Fitting an Antibody to a Bacterial Putative Transcriptional Regulator

How does an antibody grip a surface where a few leucines lie among many charged side chains? This site on a putative transcriptional regulator from bacteria is rich in acidic groups, with arginine and lysine nearby, and any charge that a binder covers needs a partner to replace the water it loses.

Target sequence: MNIEKIRKRYIPMSETMFYILFSLQEERHGYAIMQYVRKLTKERIILGAGTIYQSLGKLESDGLIIHVKEIDRKKIYAITDTGEQILLEEAQRIKEIYHIVEGLL

Starting antibody Fv: VH: EVQLVESGGGLVQPGGSLRLSCATSGYISSNRYIHWVRQAPGKGLEWVASIYPYNGATNYNQRFKGRFTISLDKSKRTAYLQMNSLRAEDTAVYYCASTSLSIFDYWGQGTLVTVSS VL: DIQMTQSPSSLSASVGDRVTITCRASQSVRDGRINYLHWYQQKPGKAPKVLISYADNLQSGVPSRFSGSGSGTDFTLTISSLQPEDFATYYCQHSIDPPTTFGQGTKVEIK

In silico complex, binder last:
């Protein structure tokens, strides 16, 4: 899949997908993703196992993450160059929105 | 903590060969490129090569084509730079570095290679 | 390959001066919303340290007197009020496509 098709599919990104992809800037298995996002968002986002599984499958199928290895029957994932690019582009979109609404805060 | 430690530098005659090592400790993800970057005395930074640990993909600065080879031993967590047919112009401090989000955020201390008669 | 050209090659300045360093890429280093251009500081005998990523994002722990601007092919690093610890060599680097390349560097010296 070329980068333009990936942009259309993932930008704008759902908040759930954003935090899953963000967490995979380091190698993590699914449970570690859930715990990391829970801590990062101060309990606002608590990801269910089904949501994690579905999201990891989609991200892997589209080449935004890879299965790096398996430890104790847990698949370990990490972000790819493509995933990093899409994450950065979404972060820039959010930064632009923030600057537009900054006066309301 | 991530650490990169270069070794293998020294004095070598023109036409000679040298293998540099970059031992990594702490966590380095398979999604992080490992690079060699060099700096001749009093000169700027020059990228040499990179390797992507996940799939072993390599990229080279074409100035060094055929003379320098980057490789990785995952079991030893060590990257290598094999330098052949060395010339006086290859005299430099050679840094091992890694990137996160395309930024060189971790660097070793460097190892000096001197190519002289 | 993308060539990165910095200007000036060196400069002398006093503490408190505003310093501006430019970097020009031989072709665009922008893709989508992102400028794949980064700025590094290197002091003698040390490895480089990243100051600014993606043209204008100040790295954690870097003083706010440093700023970056520009897009596409033309970029600027600014030090608004030069301090004694800022005397160093500065490099731009692109990361849009392999091979990644650095500018030739700009040495900032005390007047």
């Amino acid at each position: 899949m070329n980068i333009e098709k990936i942009r259309k599919r993932y930008i704008p990104m759902s908040e759930t997908m954003f935090y899953i992809l963000f967490s995979l800037q380091e190698e993590r298995h699914g449970y570690a993703i859930m715990q990391y996002v829970r801590k990062l968002t101060k309990e606002r986002i608590i990801l269910g196992a089904g949501t994690i599984y579905q999201s990891l499958g989609k991200l892997e199928s589209d080449g935004l993450i890879i299965h790096v290895k398996e430890i104790d029957r847990k698949k370990i994932y990490a972000i790819t160059d493509t995933g990093e690019q899409i994450l950065l582009e979404e972060a820039q979109r959010i930064k632009e929105i923030y600057h537009i609404v900054e006066g309301l805060l | 903590e991530v650490q990169l430690v270069e070794s293998g530098g020294g004095l070598v005659q023109p036409g000679g060969s040298l293998r540099l090592s970059c031992a990594t400790s702490g966590y380095i993800s398979s999604n992080r490129y490992i690079h060699w970057v060099r700096q001749a005395p009093g000169k700027g930074l020059e990228w040499v090569a990179s390797i992507y640990p996940y799939n072993g993909a390599t990229n080279y600065n074409q100035r060094f084509k055929g003379r320098f080879t980057i490789s990785l031993d995952k079991s030893k967590r060590t990257a290598y730079l094999q330098m052949n047919s060395l010339r006086a112009e290859d005299t430099a401090v050679y840094y091992c570095a890694s990137t996160s989000l395309s930024i060189f955020d971790y660097w070793g201390q460097g190892t000096l290679v001197t190519v002289s008669s | 390959d993308i060539q990165m050209t910095q200007s000036p090659s060196s400069l002398s300045a006093s503490v408190g001066d505003r310093v501006t360093i430019t970097c020009r890429a031989s072709q665009s280093v922008r893709d989508g919303r992102i400028n794949y251009l980064h700025w590094y500081q290197q002091k003698p005998g040390k490895a480089p340290k990243v100051l600014i990523s993606y043209a204008d994002n100040l790295q954690s722990g870097v003083p706010s007197r440093f700023s970056g601007s520009g897009s596409g092919t033309d970029f600027t690093l600014t030090i608004s009020s030069l301090q004694p610890e800022d005397f160093a060599t500065y490099y731009c680097q692109h990361s849009i496509d392999p091979p990644t390349t650095f500018g030739q560097g700009t040495k900032v010296e005390i007047k």

All structures here are predictions, and the verdicts on binding are computed from them, not measured. Binder residues are marked HC (heavy chain) or LC (light chain) and numbered sequentially along each chain; unmarked residues belong to the target. Each mutant is made from the best design so far, called the parent, and compared with it.

1. Problem: HC Tyr54 rests against Ile66 and Val68. LC Asp31 pairs with Arg7 and hydrogen-bonds to Gln85 near Glu89, while LC Asp56 pairs with Lys95. What does HC Y54F + LC D31Y + LC D56Y do to binding? Solution: Predicted binding becomes much weaker, and the parent stays. The mutant cannot be placed reliably on the target. Losing the salt bridges may matter, but no single edit can be blamed.

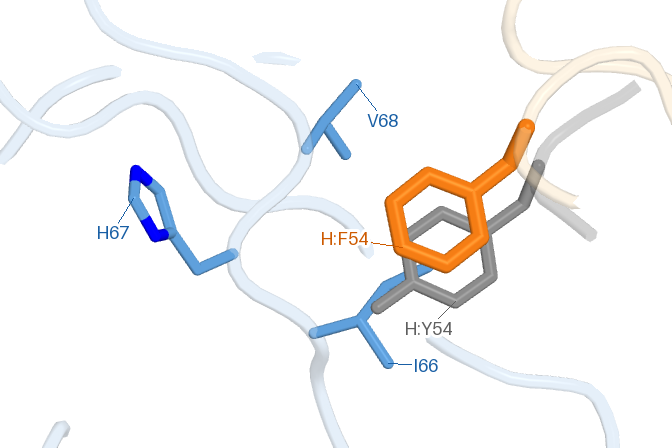
HC Y54F laid onto the parent's pose, with the old side chain gray, the new one orange and target Ile66, His67 and Val68 blue. Dashes in these pictures mark polar contacts in a single prediction; only those that persist from model to model count as bonds in the text.

2. Problem: HC Leu101, in CDR-H3, touches Glu84 and Leu88. Is HC L101F a good idea or a bad one? Solution: A good idea; predicted affinity rises, and the edit is kept. The ring also reaches Gln25 and Leu87, and its backbone bonds to Glu84, though HC Ser30 loses a hydrogen bond to Glu27. The larger side chain probably covers the leucine patch more fully.

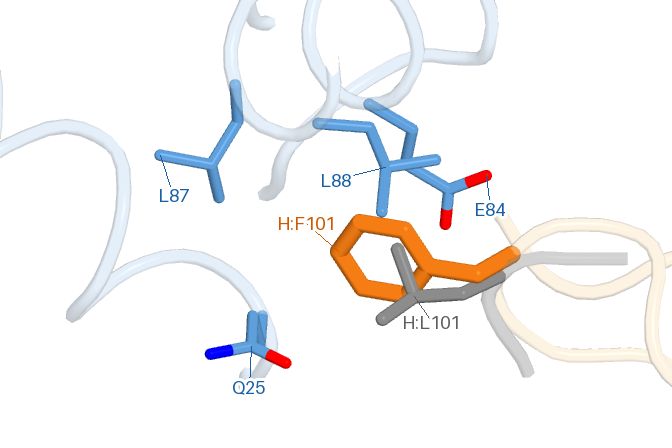
HC L101F with target Gln25, Glu84, Leu87 and Leu88.

3. Problem: HC Ser29, in CDR-H1, touches and hydrogen-bonds to Glu27. Good or bad for binding: HC S29M? Solution: Very bad in the prediction, so the parent stays. Methionine finds no lasting partner, and HC Tyr27 stops packing against Glu27. A long, flexible side chain may unsettle this loop.

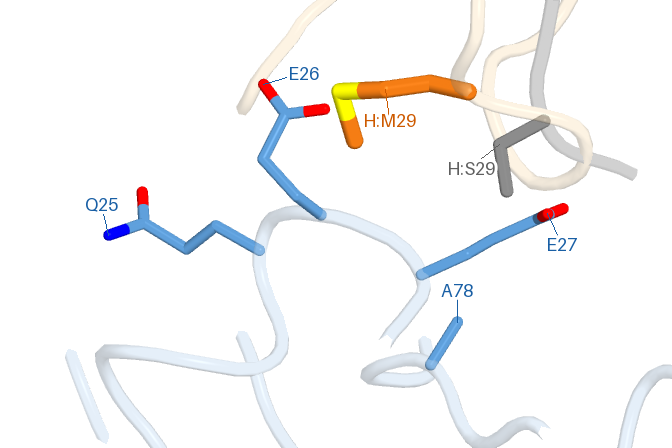
HC S29M with target Gln25, Glu26, Glu27 and Ala78.

4. Problem: HC Tyr27 lies against Glu27 and hydrogen-bonds to it, while LC Gly32 grazes Arg7. What consequence does HC Y27F + LC G32I have? Solution: Essentially none for predicted binding, and the parent stays. Phenylalanine, lacking the hydroxyl, lets go of Glu27. Isoleucine settles against Arg7, and LC Arg33 leaves Arg93. Gains and losses may cancel.

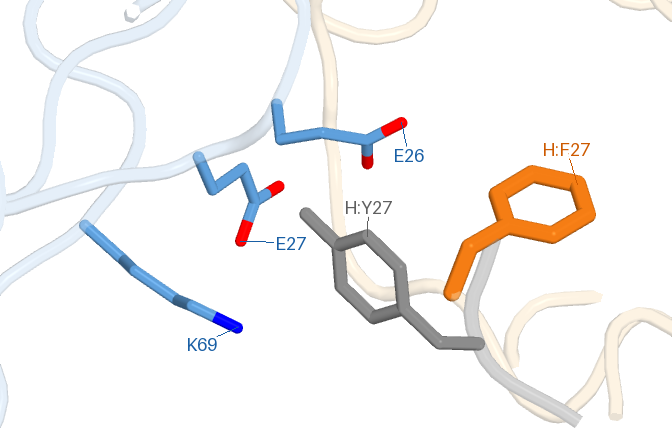
HC Y27F with target Glu26, Glu27 and Lys69.

5. Problem: LC Asp56, in CDR-L2, forms a salt bridge with Lys95. LC D56W: good idea or bad? Solution: Bad; modelled binding drops, and the edit is discarded. Tryptophan only brushes Lys95, and the HC Ser30 backbone loses its bond to Glu27. New packing elsewhere apparently cannot replace the charge pair.

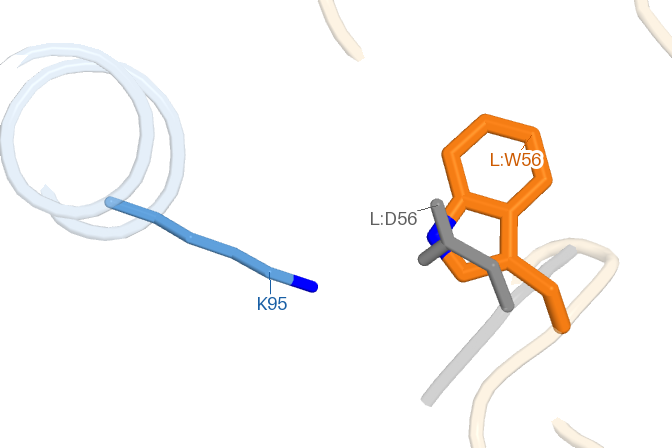
LC D56W with target Lys95.

6. Problem: HC Ser29 bonds to Glu27, and LC Ile34, in CDR-L1, touches Leu88, Glu89 and Gln92. Good or bad for binding: HC S29P + LC I34V? Solution: Good, as computed, and both edits carry forward. Proline only skims Glu27, valine keeps Leu88 and Glu89, and HC Ser30 gains contact with Val68. The serine's hydrogen bond thus seems dispensable. Compact proline may steady the loop where methionine does not, but neither edit is tested alone.

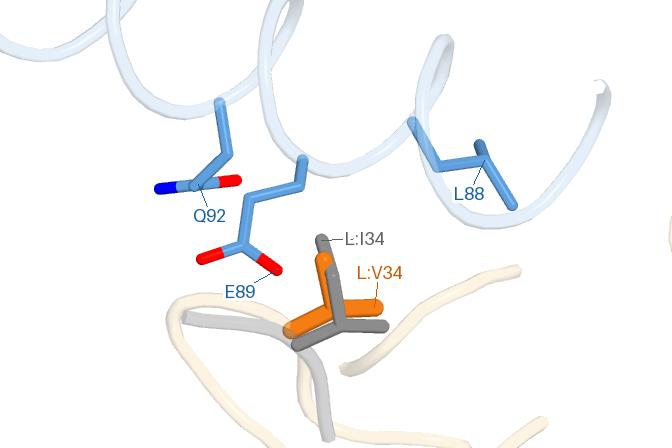
LC I34V with target Leu88, Glu89 and Gln92.

7. Problem: HC Ser100, in CDR-H3, has no consistent target contact. How does HC S100R affect binding? Solution: Predicted binding is about unchanged, and the parent stays. Arginine hydrogen-bonds to Gln25 and pairs with Glu26. The cost of dehydrating and ordering its long side chain may offset those gains.

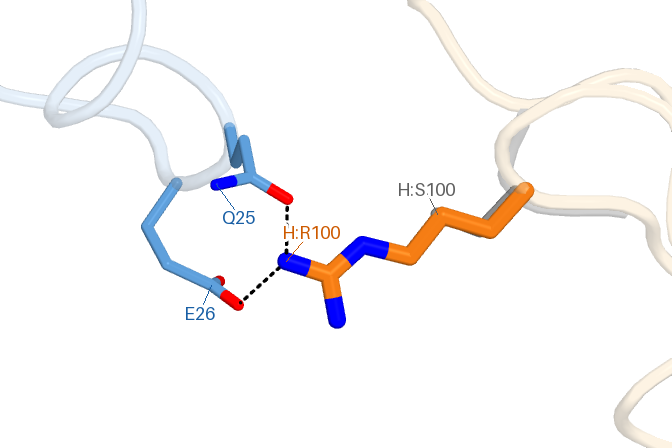
HC S100R with target Gln25 and Glu26.

8. Problem: LC Asp31 pairs with Arg7 and bonds to Gln85, while HC Pro53 and LC Asp97 have no regular target partners. Is HC P53L + LC D31N + LC D97G a good idea or a bad one? Solution: A good idea; computed affinity rises, and this becomes the parent. Asparagine hydrogen-bonds to Arg7, and the other new residues remain unengaged. HC Ser30 regains its bond to Glu27 but leaves Val68, and HC Tyr54 bonds to the His67 backbone. Removing negative charge near an acidic target may help, though the credit cannot be divided.

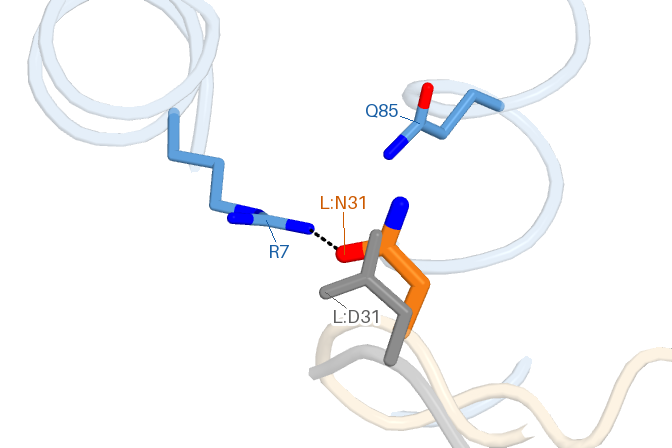
LC D31N with target Arg7 and Gln85.

9. Problem: In CDR-H1, HC Arg32 bonds to the Gln25 backbone, and HC Tyr33 both touches and bonds to Asp81. Good or bad for binding: HC R32S + HC Y33M? Solution: Bad, by a large predicted margin, so the parent stays. Neither replacement holds on to the target. Serine is probably too short, and methionine has no hydroxyl to offer Asp81.

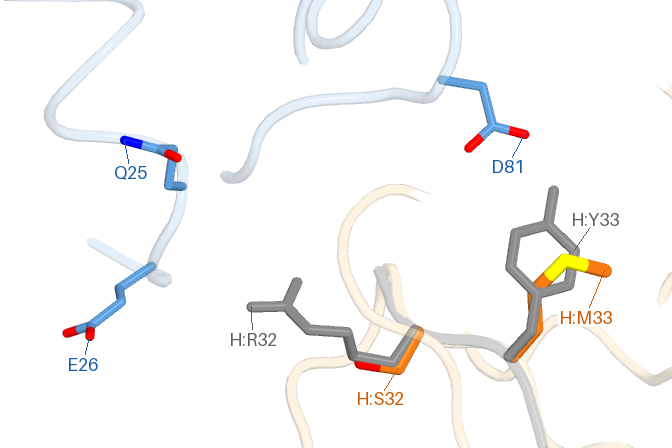
HC R32S + HC Y33M with target Gln25, Glu26 and Asp81.

10. Problem: LC Arg30, in CDR-L1, makes no lasting contact with the target. What does LC R30L do to binding? Solution: Predicted binding becomes stronger, and the edit is kept. Leucine has no target partner either, and LC Arg33 loses packing against Gln92 and Arg93. The contacts do not explain this gain.

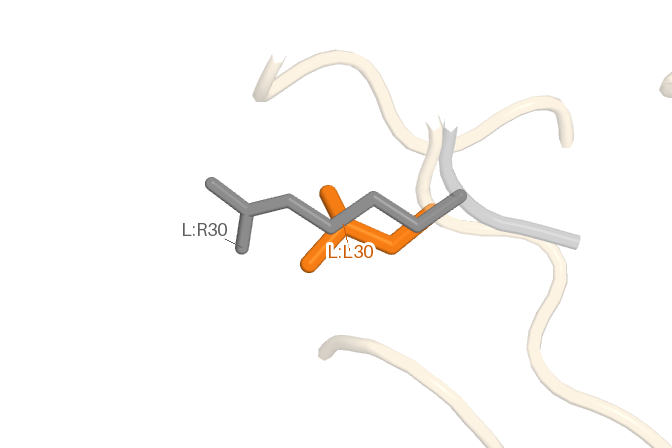
LC R30L, with no target residue near enough to draw.

11. Problem: HC Tyr27 bonds to Glu27, HC Arg32 to the Gln25 backbone and the Glu26 carboxylate, and HC Tyr33 to Asp81. HC Y27W + HC R32K + HC Y33F: good idea or bad? Solution: Bad; expected binding drops, and the parent stays. Tryptophan lies against Glu27 and Lys69, lysine merely grazes Glu84, and phenylalanine still touches Asp81. The original polar bonds at these positions are gone, suggesting that similar shape or charge is not enough.

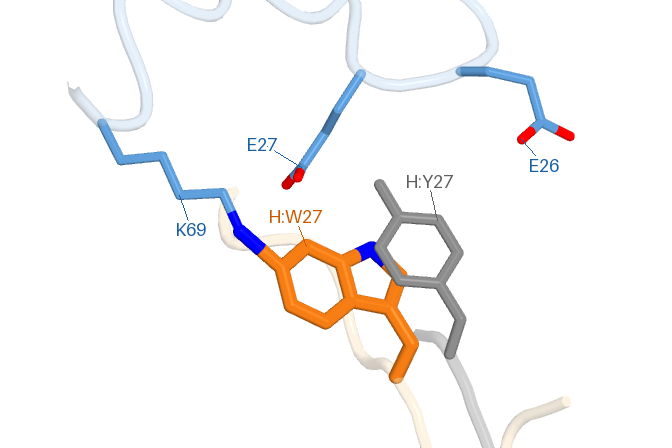
HC Y27W with target Glu26, Glu27 and Lys69.

12. Problem: LC Gly32 is in faint contact with Arg7 and Glu89. Good or bad for binding: LC G32D? Solution: Very bad in the model, and glycine stays. Aspartate forms a salt bridge with Arg7 but also presses against Glu89, and HC Tyr54 loses its bond to His67. Since isoleucine is tolerated here in mutant 4, charge repulsion is a likelier cause than size.

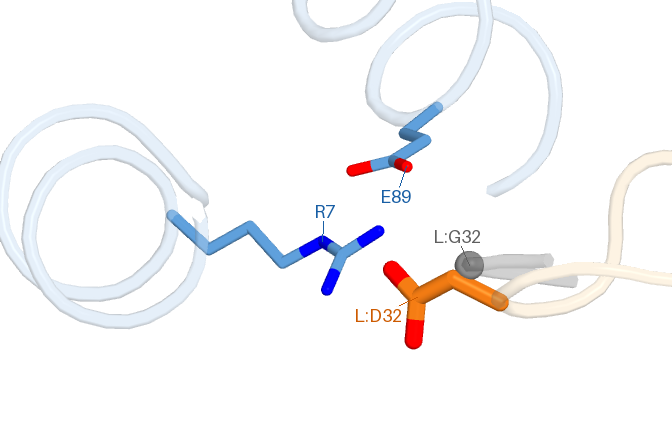
LC G32D with target Arg7 and Glu89.

13. Problem: HC Ser30 hydrogen-bonds to Glu27 through both backbone and side chain. Is HC S30T a good idea or a bad one? Solution: Neither, really. Predicted binding holds about steady, and serine stays. Threonine preserves those bonds and touches Val68, but its extra methyl group seems to add little.

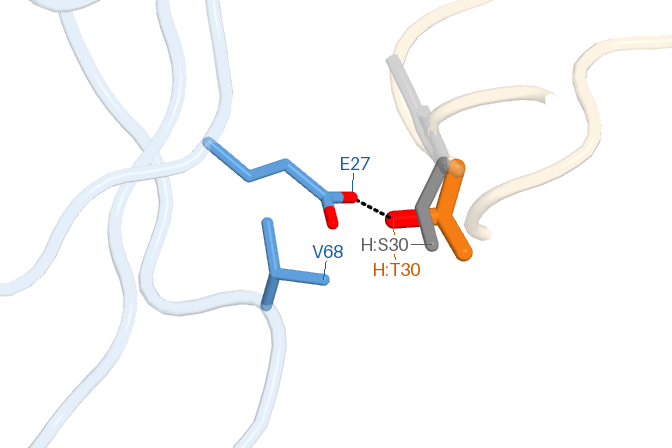
HC S30T with target Glu27 and Val68.

14. Problem: HC Tyr33 leans on Asp81 and hydrogen-bonds to it. What consequence does HC Y33G have? Solution: Modelled binding becomes weaker, and the parent stays. Glycine gives up Asp81, presumably a greater loss than new packing between HC Tyr54 and Val68 can repay.

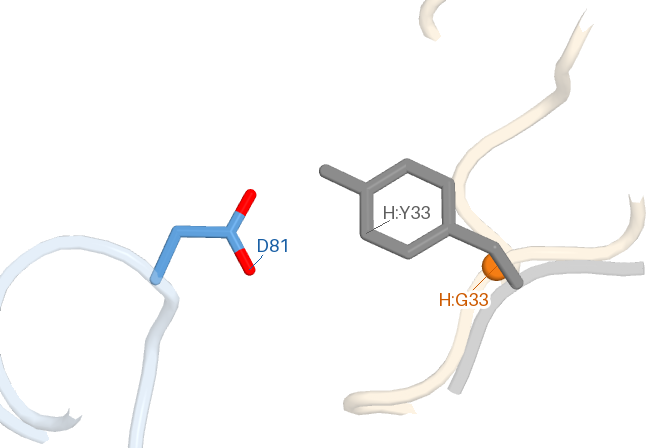
HC Y33G with target Asp81.

15. Problem: The parent still meets Asp81 through HC Tyr33. Good or bad for binding: HC Y33N? Solution: Bad, the prediction says, so tyrosine stays. Asparagine hardly reaches Asp81, although the HC Phe101 backbone gains a bond to Glu84. A short polar group probably cannot match tyrosine's reach and packing.

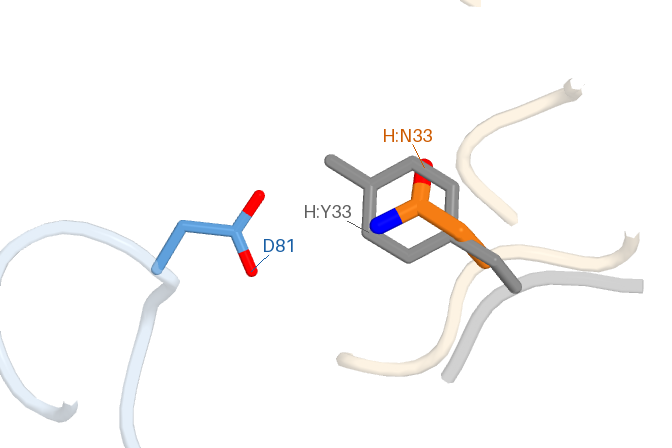
HC Y33N with target Asp81.

16. Problem: HC Arg32 engages Gln25 and Glu26, HC Tyr33 holds Asp81, and LC Asn31 bonds to Arg7. How does HC R32I + HC Y33N + LC N31W affect binding? Solution: Predicted binding becomes weaker, and the parent stays. Isoleucine finds no partner, and asparagine bonds to Asp81 without packing. Tryptophan spreads over Ile3, Glu4, Arg7 and Gln85 and bonds to Glu4. That broad contact may be outweighed by the HC losses, but the effects cannot be separated.

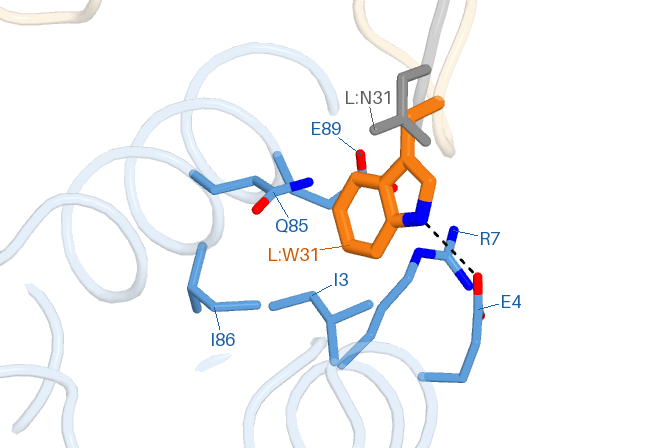
LC N31W with target Ile3, Glu4, Arg7, Gln85, Ile86 and Glu89.

The best design overall is mutant 10, which carries HC S29P + P53L + L101F and LC R30L + D31N + I34V + D97G. It is predicted to bind far better than the starting antibody, with a confidently modelled interface.

Final design: VH: EVQLVESGGGLVQPGGSLRLSCATSGYIPSNRYIHWVRQAPGKGLEWVASIYLYNGATNYNQRFKGRFTISLDKSKRTAYLQMNSLRAEDTAVYYCASTSFSIFDYWGQGTLVTVSS VL: DIQMTQSPSSLSASVGDRVTITCRASQSVLNGRVNYLHWYQQKPGKAPKVLISYADNLQSGVPSRFSGSGSGTDFTLTISSLQPEDFATYYCQHSIGPPTTFGQGTKVEIK

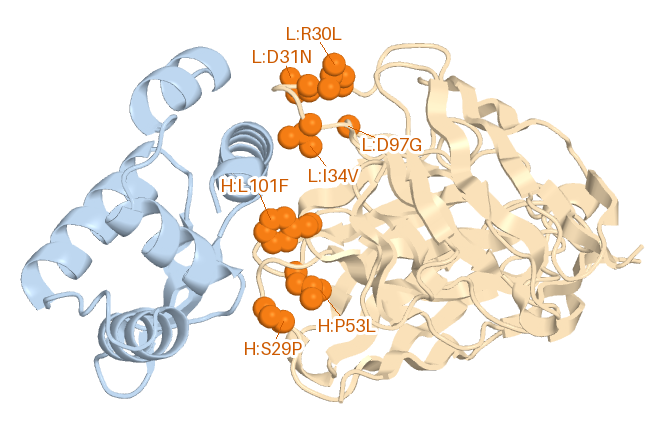
The final complex, with the target pale blue, the binder pale orange and side chains that differ from the start as orange spheres.

What does this target want? The predictions favor an aromatic ring at HC 101 against Leu87 and Leu88, with LC Val34 and LC Tyr54 also covering Leu88. Around that patch they favor well-placed hydrogen-bond donors: HC Tyr33 for Asp81, a small hydroxyl side chain at HC 30 for Glu27, and probably HC Arg32 for Gln25 and Glu26, though it is never edited alone. HC Tyr27, HC Asn31 and HC Tyr54 extend this network. The target's Lys95 is best served by LC Asp56, while neutral LC Asn31 suffices for Arg7 and LC Arg33 pairs with Glu96.

The predictions disfavor a long side chain at HC 29, negative charge at LC 32 beside Glu89, a bulky aromatic at LC 56, and shortening HC Tyr33. Added contacts alone do not guarantee better predicted binding, especially when existing polar bonds are given up.